# Tuning a minibinder against a PadR domain protein

The target is the transcription regulator PadR N-terminal domain-containing protein.

Target sequence: MAYNGGPMTEAMYYVLLALMRPNHGYQLMHAITEVSNDRLKMGPGTLYGVLSRMQKDGLILLAEDDGRRKTYQITPKGEHALRIEYGRLKALIEDSSILREVDEDE

Starting minibinder: GKEIIEFAKELVEFVKFGFTVDDIDEKFEDWVKGKDKKTYRIMKRLYDAAKKYAEKARGKSEDEREKLAKELEKELEKIIEEELQ

Predicted structure:
């Protein structure tokens, strides 16, 4: 409900984006840094908190836990929420013509 | 110095927050690249201790992992004191 009707946090957005392919803890930390172009670097505790919340909300699931590796995966609900947020961000950028008029550095 | 302490702190967090042995292996491999023999040896000792605790923490509750992480933290502090003294 909240993700269908409101914006998600930047952390949630990048975690879901990084989980468009299944991934595990340490490598997921790297994937988040890469997809955000070094703008977001998550520590283990922050990642744990975001994963726990998104799992509770049904946006991701723990696909495999074989004792040596925990692999997470985005759900259809999570992908839907991500795509809605992408559309909202795109609309905000497209609506921002006045900022493009004053910012001539491209 | 500071990089050894940062390495140790993150290992404790890995155990506390349920990261696994593969996570710890990959972290060790990344951090030891380009390090001198002494730094590598110290990080290896910290890594070996953290793997032991990650195996103990497998399947444990959040409370149990926190206790194990505190035990690991004390063990890593002793290792660092021994190596840097």
């Amino acid at each position: 409900m909240a993700y269908n009707g409101g914006p998600m946090t930047e952390a949630m957005y990048y975690v879901l984006l990084a989980l468009m392919r299944p991934n595990h803890g340490y490598q997921l930390m790297h994937a988040i840094t890469e997809v955000s172009n070094d703008r977001l670097k998550m520590g283990p505790g922050t990642l744990y908190g975001v994963l726990s919340r998104m799992q509770k909300d049904g946006l991701i699931l723990l696909a495999e836990d074989d004792g040596r590796r925990k692999t997470y995966q985005i759900t259809p609900k999570g992908e839907h929420a991500l795509r809605i947020e992408y559309g909202r961000l795109k609309a905000l950028i497209e609506d921002s013509s006045i900022l493009r008029e004053v910012d001539e550095d491209e | 110095g500071k990089e050894i302490i940062e390495f140790a702190k993150e290992l404790v967090e890995f155990v506390k927050f349920g990261f696994t042995v593969d996570d710890i292996d990959e972290k060790f491999e990344d951090w030891v690249k380009g390090k001198d023999k002494k730094t590598y040896r110290i990080m290896k000792r910290l890594y070996d201790a953290a793997k032991k605790y990650a195996e103990k923490a497998r399947g444990k509750s959040e409370d149990e992992r926190e206790k194990l992480a505190k035990e690991l933290e004390k063990e890593l502090e002793k290792i660092i004191e021994e190596e840097l003294q």

All structures and binding effects here are model predictions, so experiments might show something different.

## The binder's loops

Is the binder mutant V21P+R58Y predicted to gain or lose affinity?

Result: Predicted to lose it. Binder Y58 adds a hydrogen bond to target D65, but P21 gives up valine's contact with target R68. Next door, binder D22 loses its backbone hydrogen bond to R68 and its salt bridge to target R69, suggesting that proline distorts the start of helix 2. The starting design remains the incumbent, the best so far.

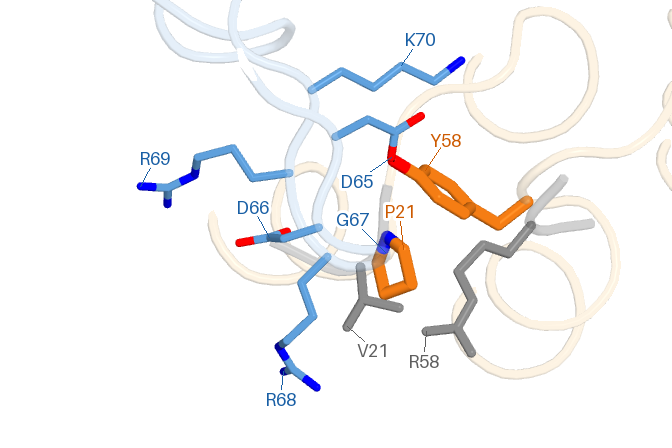
V21P and R58Y beside target D65 through K70, with old side chains gray, new ones orange and target residues blue. Here and below, any dashes link polar atoms that lie close in one sampled model; the text goes by what most predictions agree on, which may be fewer bonds.

Could G18D+K27V+R58Y cost the binder some of its grip?

Result: No, the predicted grip tightens. Binder D18 forms a salt bridge with target K70 and touches Y48, while V27 keeps lysine's contact with target Y26. Binder Y58 again bonds to target D65, which casts suspicion on proline for the previous loss. This mutant becomes the incumbent.

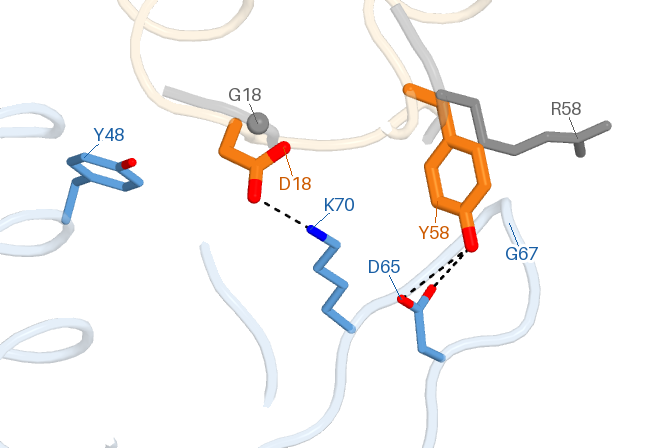
G18D and R58Y with target Y48, D65, G67 and K70.

What does E10I+T20G do to the interaction?

Result: It tightens the modelled interaction. Binder I10 makes no lasting contact, and G20 loses threonine's hydrogen bond to target R68. However, backbone hydrogen bonds appear from binder V21 to R68 and from binder D18 to target K70, so glycine may let the loop settle differently. Both substitutions carry forward.

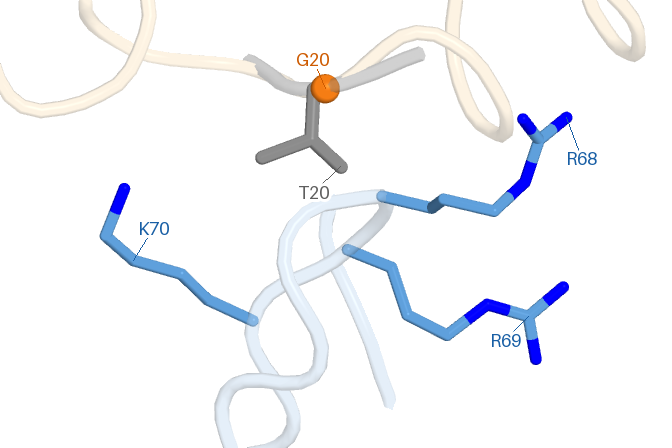
T20G beside target R68, R69 and K70.

## Helix 2 and its neighbors

Is predicted binding increased, decreased or unchanged by D30Q+E62W?

Result: Decreased, in the prediction. Binder D30 hydrogen-bonds to target Y26 and H30, whereas the longer, neutral glutamine only rests against Y26. Binder W62 finds no steady partner. The lost bonds are a plausible cause, and the incumbent stays.

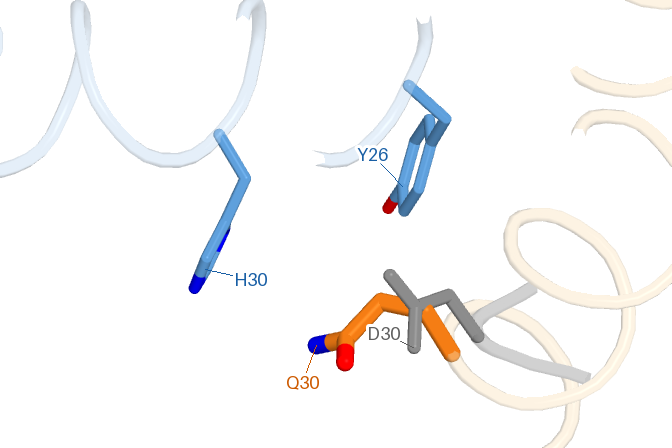
D30Q with target Y26 and H30.

Is modelled binding gained or reduced with E26M+Y58R?

Result: Predicted binding is reduced. Methionine cannot reproduce binder E26's hydrogen bond to target H24 or its salt bridge to R69. Restoring arginine at binder position 58 also gives up contacts with target D65 and K70. Either loss could matter, and neither substitution is kept.

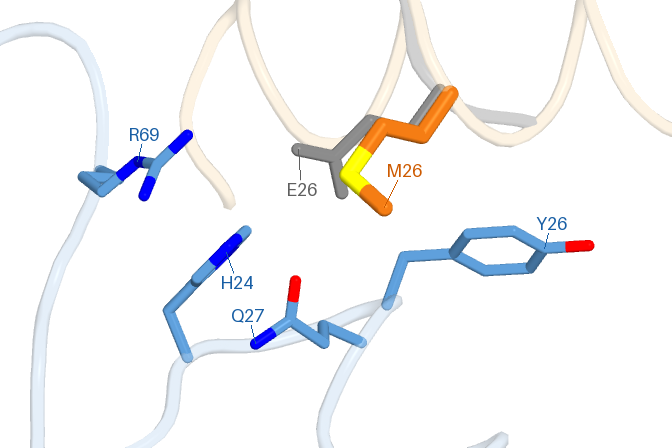
E26M among target H24, Y26, Q27 and R69.

Is F14Y+F19M+E26D expected to raise or lower the predicted affinity?

Result: It is expected to lower it sharply. Binder Y14 keeps phenylalanine's partners, but M19 loses target G25. The shorter binder D26 still pairs with target R69 yet no longer reaches H24 or Q27, hinting that length matters alongside charge. The incumbent stands.

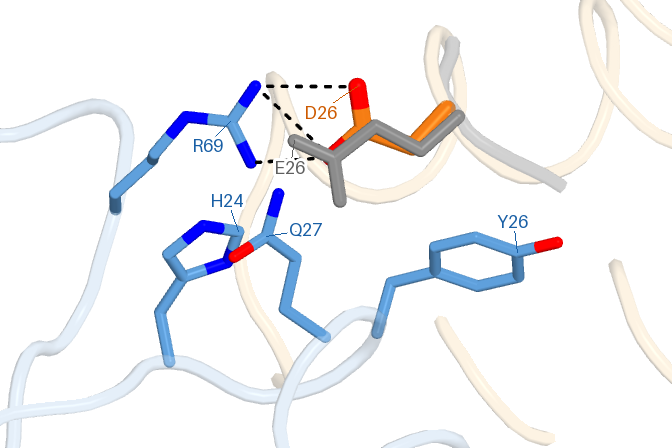
E26D with target H24, Y26, Q27 and R69.

Could D23T+E62Y weaken the binder's hold?

Result: Yes, the computed hold loosens greatly. Binder D23 hydrogen-bonds to the backbone of target Y26, a job that suits a short carboxylate, and threonine loses that bond. Binder D22 also parts from target R69, while Y62 makes no stable contact. The mutant is dropped.

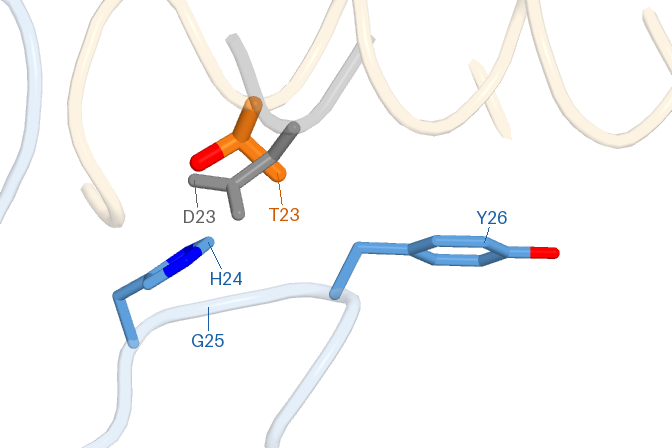
D23T beside target H24, G25 and Y26.

What happens to the interaction with F19M+E26N+E62Q?

Result: It is predicted to loosen a great deal. Binder M19 keeps target P44 but loses G25 and L47. Binder N26 trades the salt bridge with target R69 for a hydrogen bond and lets go of H24 and Q27, while binder Q62 has no steady partner. Both M19 mutants also shorten binder residue 26, so the blame cannot be divided. Nothing carries forward.

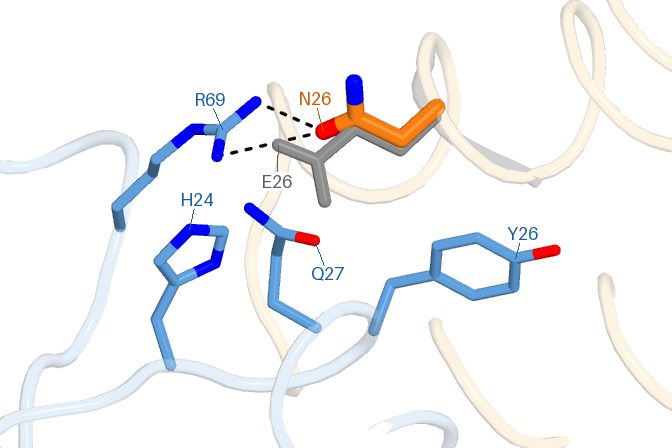
E26N near target H24, Y26, Q27 and R69.

## Helix 1 and the surface around target P44

Does F17W+V27M leave predicted binding increased, decreased or unchanged?

Result: Increased, according to the model. Binder W17 spans target P44, G45 and Y48, where the incumbent's phenylalanine misses P44. Binder M27 stays against target Y26, and binder Y58 gains a hydrogen bond to target K70. The broader ring plausibly buries more surface, though methionine may contribute. This is the new incumbent.

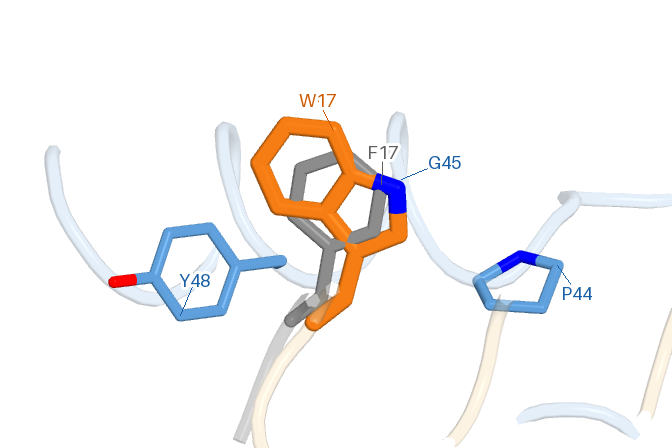
F17W against target P44, G45 and Y48.

Does E13T+M27V bring a gain or a reduction in computed binding?

Result: A large predicted reduction. Binder T13 still touches target P44, and binder V27 still touches target Y26, so the contacts do not explain the drop. The incumbent keeps E13 and M27.

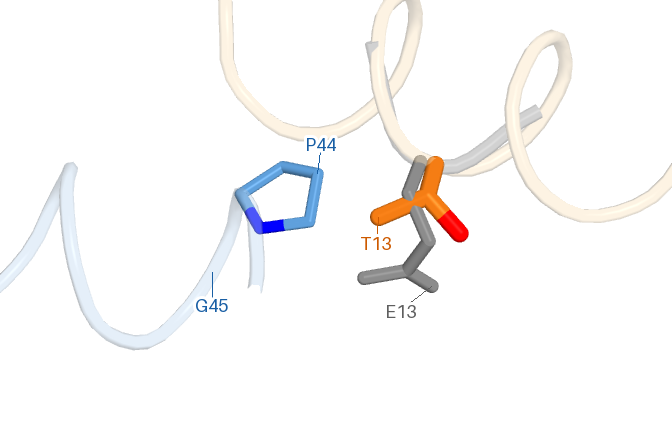
E13T beside target P44 and G45.

## Around target Y26 and the R68 loop

Should W17Y+D22N+Y58A be expected to gain or lose affinity?

Result: It is expected to lose a great deal. Binder Y17 misses target P44, and neutral N22 forfeits the salt bridges to target R68 and R69. Binder A58 merely grazes target G67, giving up tyrosine's hydrogen bonds. All three losses may contribute, and the mutant is set aside.

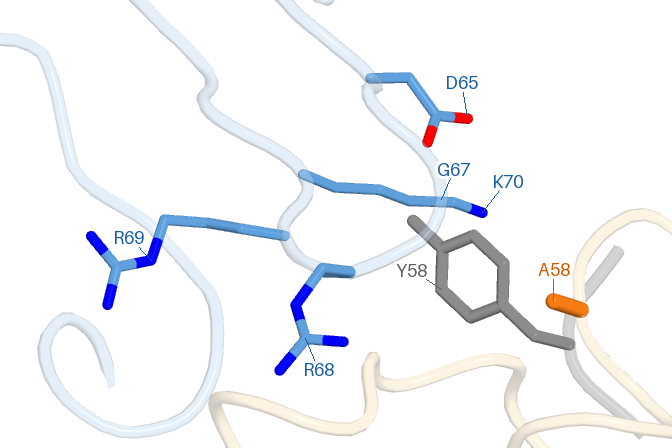
Y58A with target D65, G67, R68, R69 and K70.

Could D23E+E26P cost the binder some grip?

Result: Yes, the modelled grip loosens. Binder E23 adds hydrogen bonds to target H24 and G25, but P26 retains only target Y26 from glutamate's network. Proline also lacks the backbone NH that a helix uses, so it may strain helix 2. The incumbent stays.

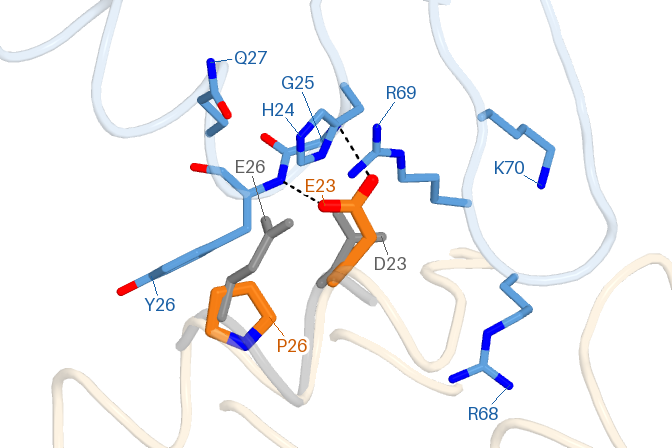
D23E and E26P near target H24, G25, Y26, Q27 and R69.

How does F19W+Y58D affect the interaction?

Result: The predicted interaction is much looser. Binder W19 reaches further, to target L47, Y48 and L51, but D58 loses tyrosine's hold on the target loop and may be repelled by target D65. Binder R65 also loses its hydrogen bond to Y48. Tryptophan's own effect is unresolved, and neither substitution is kept.

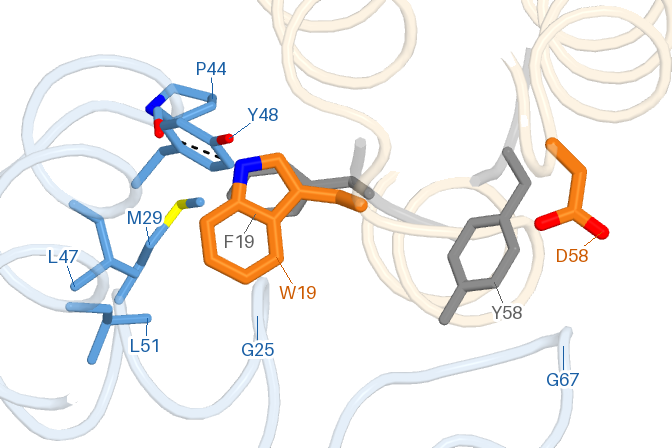
F19W and Y58D with target G25, M29, P44, L47, Y48, L51 and G67.

With F14A+D22E, is predicted binding increased, decreased or unchanged?

Result: Computed binding is decreased. Alanine removes the binder ring that lies against target Y26, M29 and P44. Binder E22 keeps the salt bridge to target R69 but loses the one to R68, and binder E26 no longer pairs with R69. Lost packing and poorer charge pairing may both count. The incumbent stands.

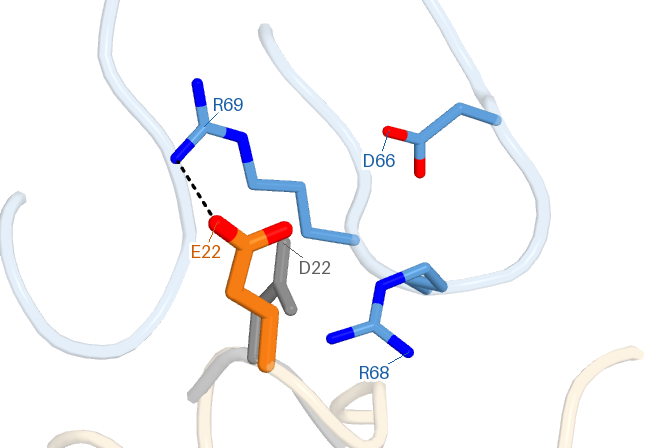
D22E beside target D66, R68 and R69.

Is computed binding gained or reduced with D22Q+D30T?

Result: Reduced, the model predicts. Binder Q22 keeps its backbone hydrogen bond but cannot form salt bridges with target R68 and R69. Binder T30, like Q30 earlier, loses the hydrogen bonds to target Y26 and H30. Both aspartates stay in the incumbent.

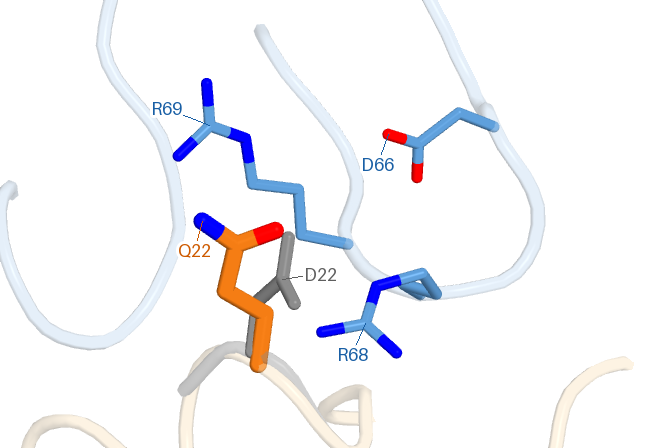
D22Q with target D66, R68 and R69.

Is D23E+D25E expected to gain or lose affinity?

Result: Expected to lose it. Binder E23 bonds to the backbone of target G25 and Y26, but E25 loses aspartate's salt bridge to target R68. Binder Y58 also drops its hydrogen bond to target K70. Since charge is unchanged, carboxylate placement seems to matter. The mutant is dropped.

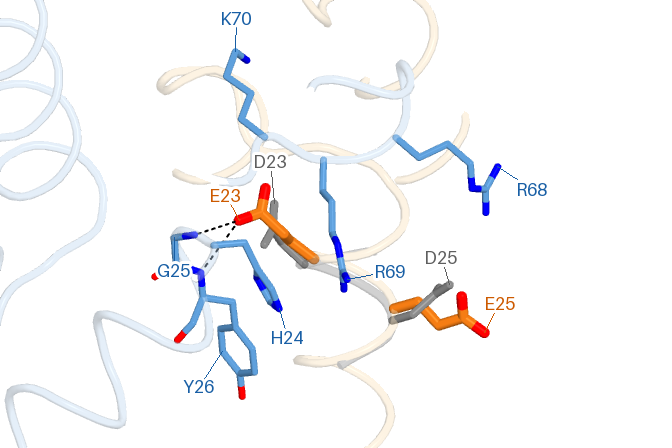
D23E and D25E near target H24, G25, Y26, R68, R69 and K70.

Could E13Q+G20L+E62L loosen the binder's grip?

Result: No, the predicted grip stays about the same. Binder Q13 remains on target P44, and L62 has no lasting contact. Binder L20 lies along target G67 through K70, but binder D18 and Y58 each lose a hydrogen bond to that stretch. Gains and losses may cancel, and the incumbent is retained.

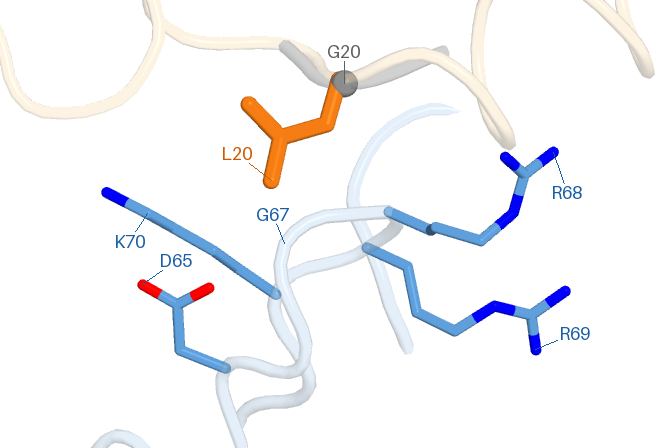
G20L beside target D65, G67, R68, R69 and K70.

## What this target wants

The best design overall comes from the F17W+V27M mutant. It differs from the start by E10I+F17W+G18D+T20G+K27M+R58Y and is predicted to bind far better, with a confidently modelled interface.

Final sequence: GKEIIEFAKILVEFVKWDFGVDDIDEMFEDWVKGKDKKTYRIMKRLYDAAKKYAEKAYGKSEDEREKLAKELEKELEKIIEEELQ

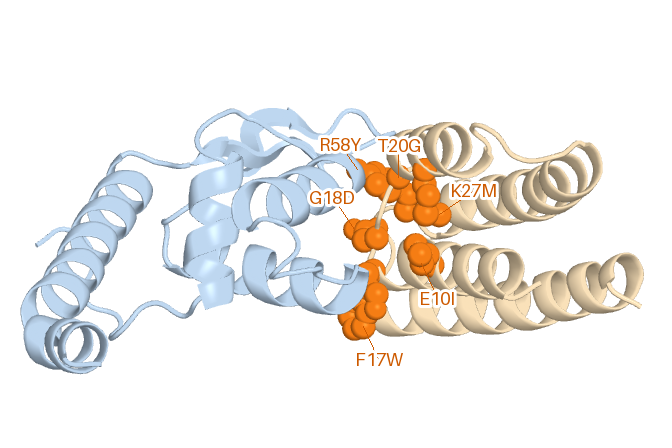
The final complex, with the target pale blue, the binder pale orange and side chains that differ from the start as orange spheres.

The predictions favor large nonpolar side chains over target Y26, M29, P44 and Y48, supplied by binder F14, W17, F19 and M27. They also favor tyrosine at binder position 58, where it can both lie against the target's D65 to K70 stretch and hydrogen-bond to it. Every mutant combines substitutions, so these individual preferences are inferences.

The polar side appears to need well-placed acids. Binder D18 pairs with target K70, while binder D22, D25 and E26 engage target R68 and R69. Binder D23 holds the backbone of target Y26, E26 also reaches target H24 and Q27, and binder D30 bonds to target Y26 and H30.

Binder position 20 seems to accept glycine or leucine, and nothing tried at 62 gains a steady contact. The predictions argue against neutralizing or resizing the helix 2 acids, putting proline in that helix, shrinking the aromatic side chains, or combining T13 with V27.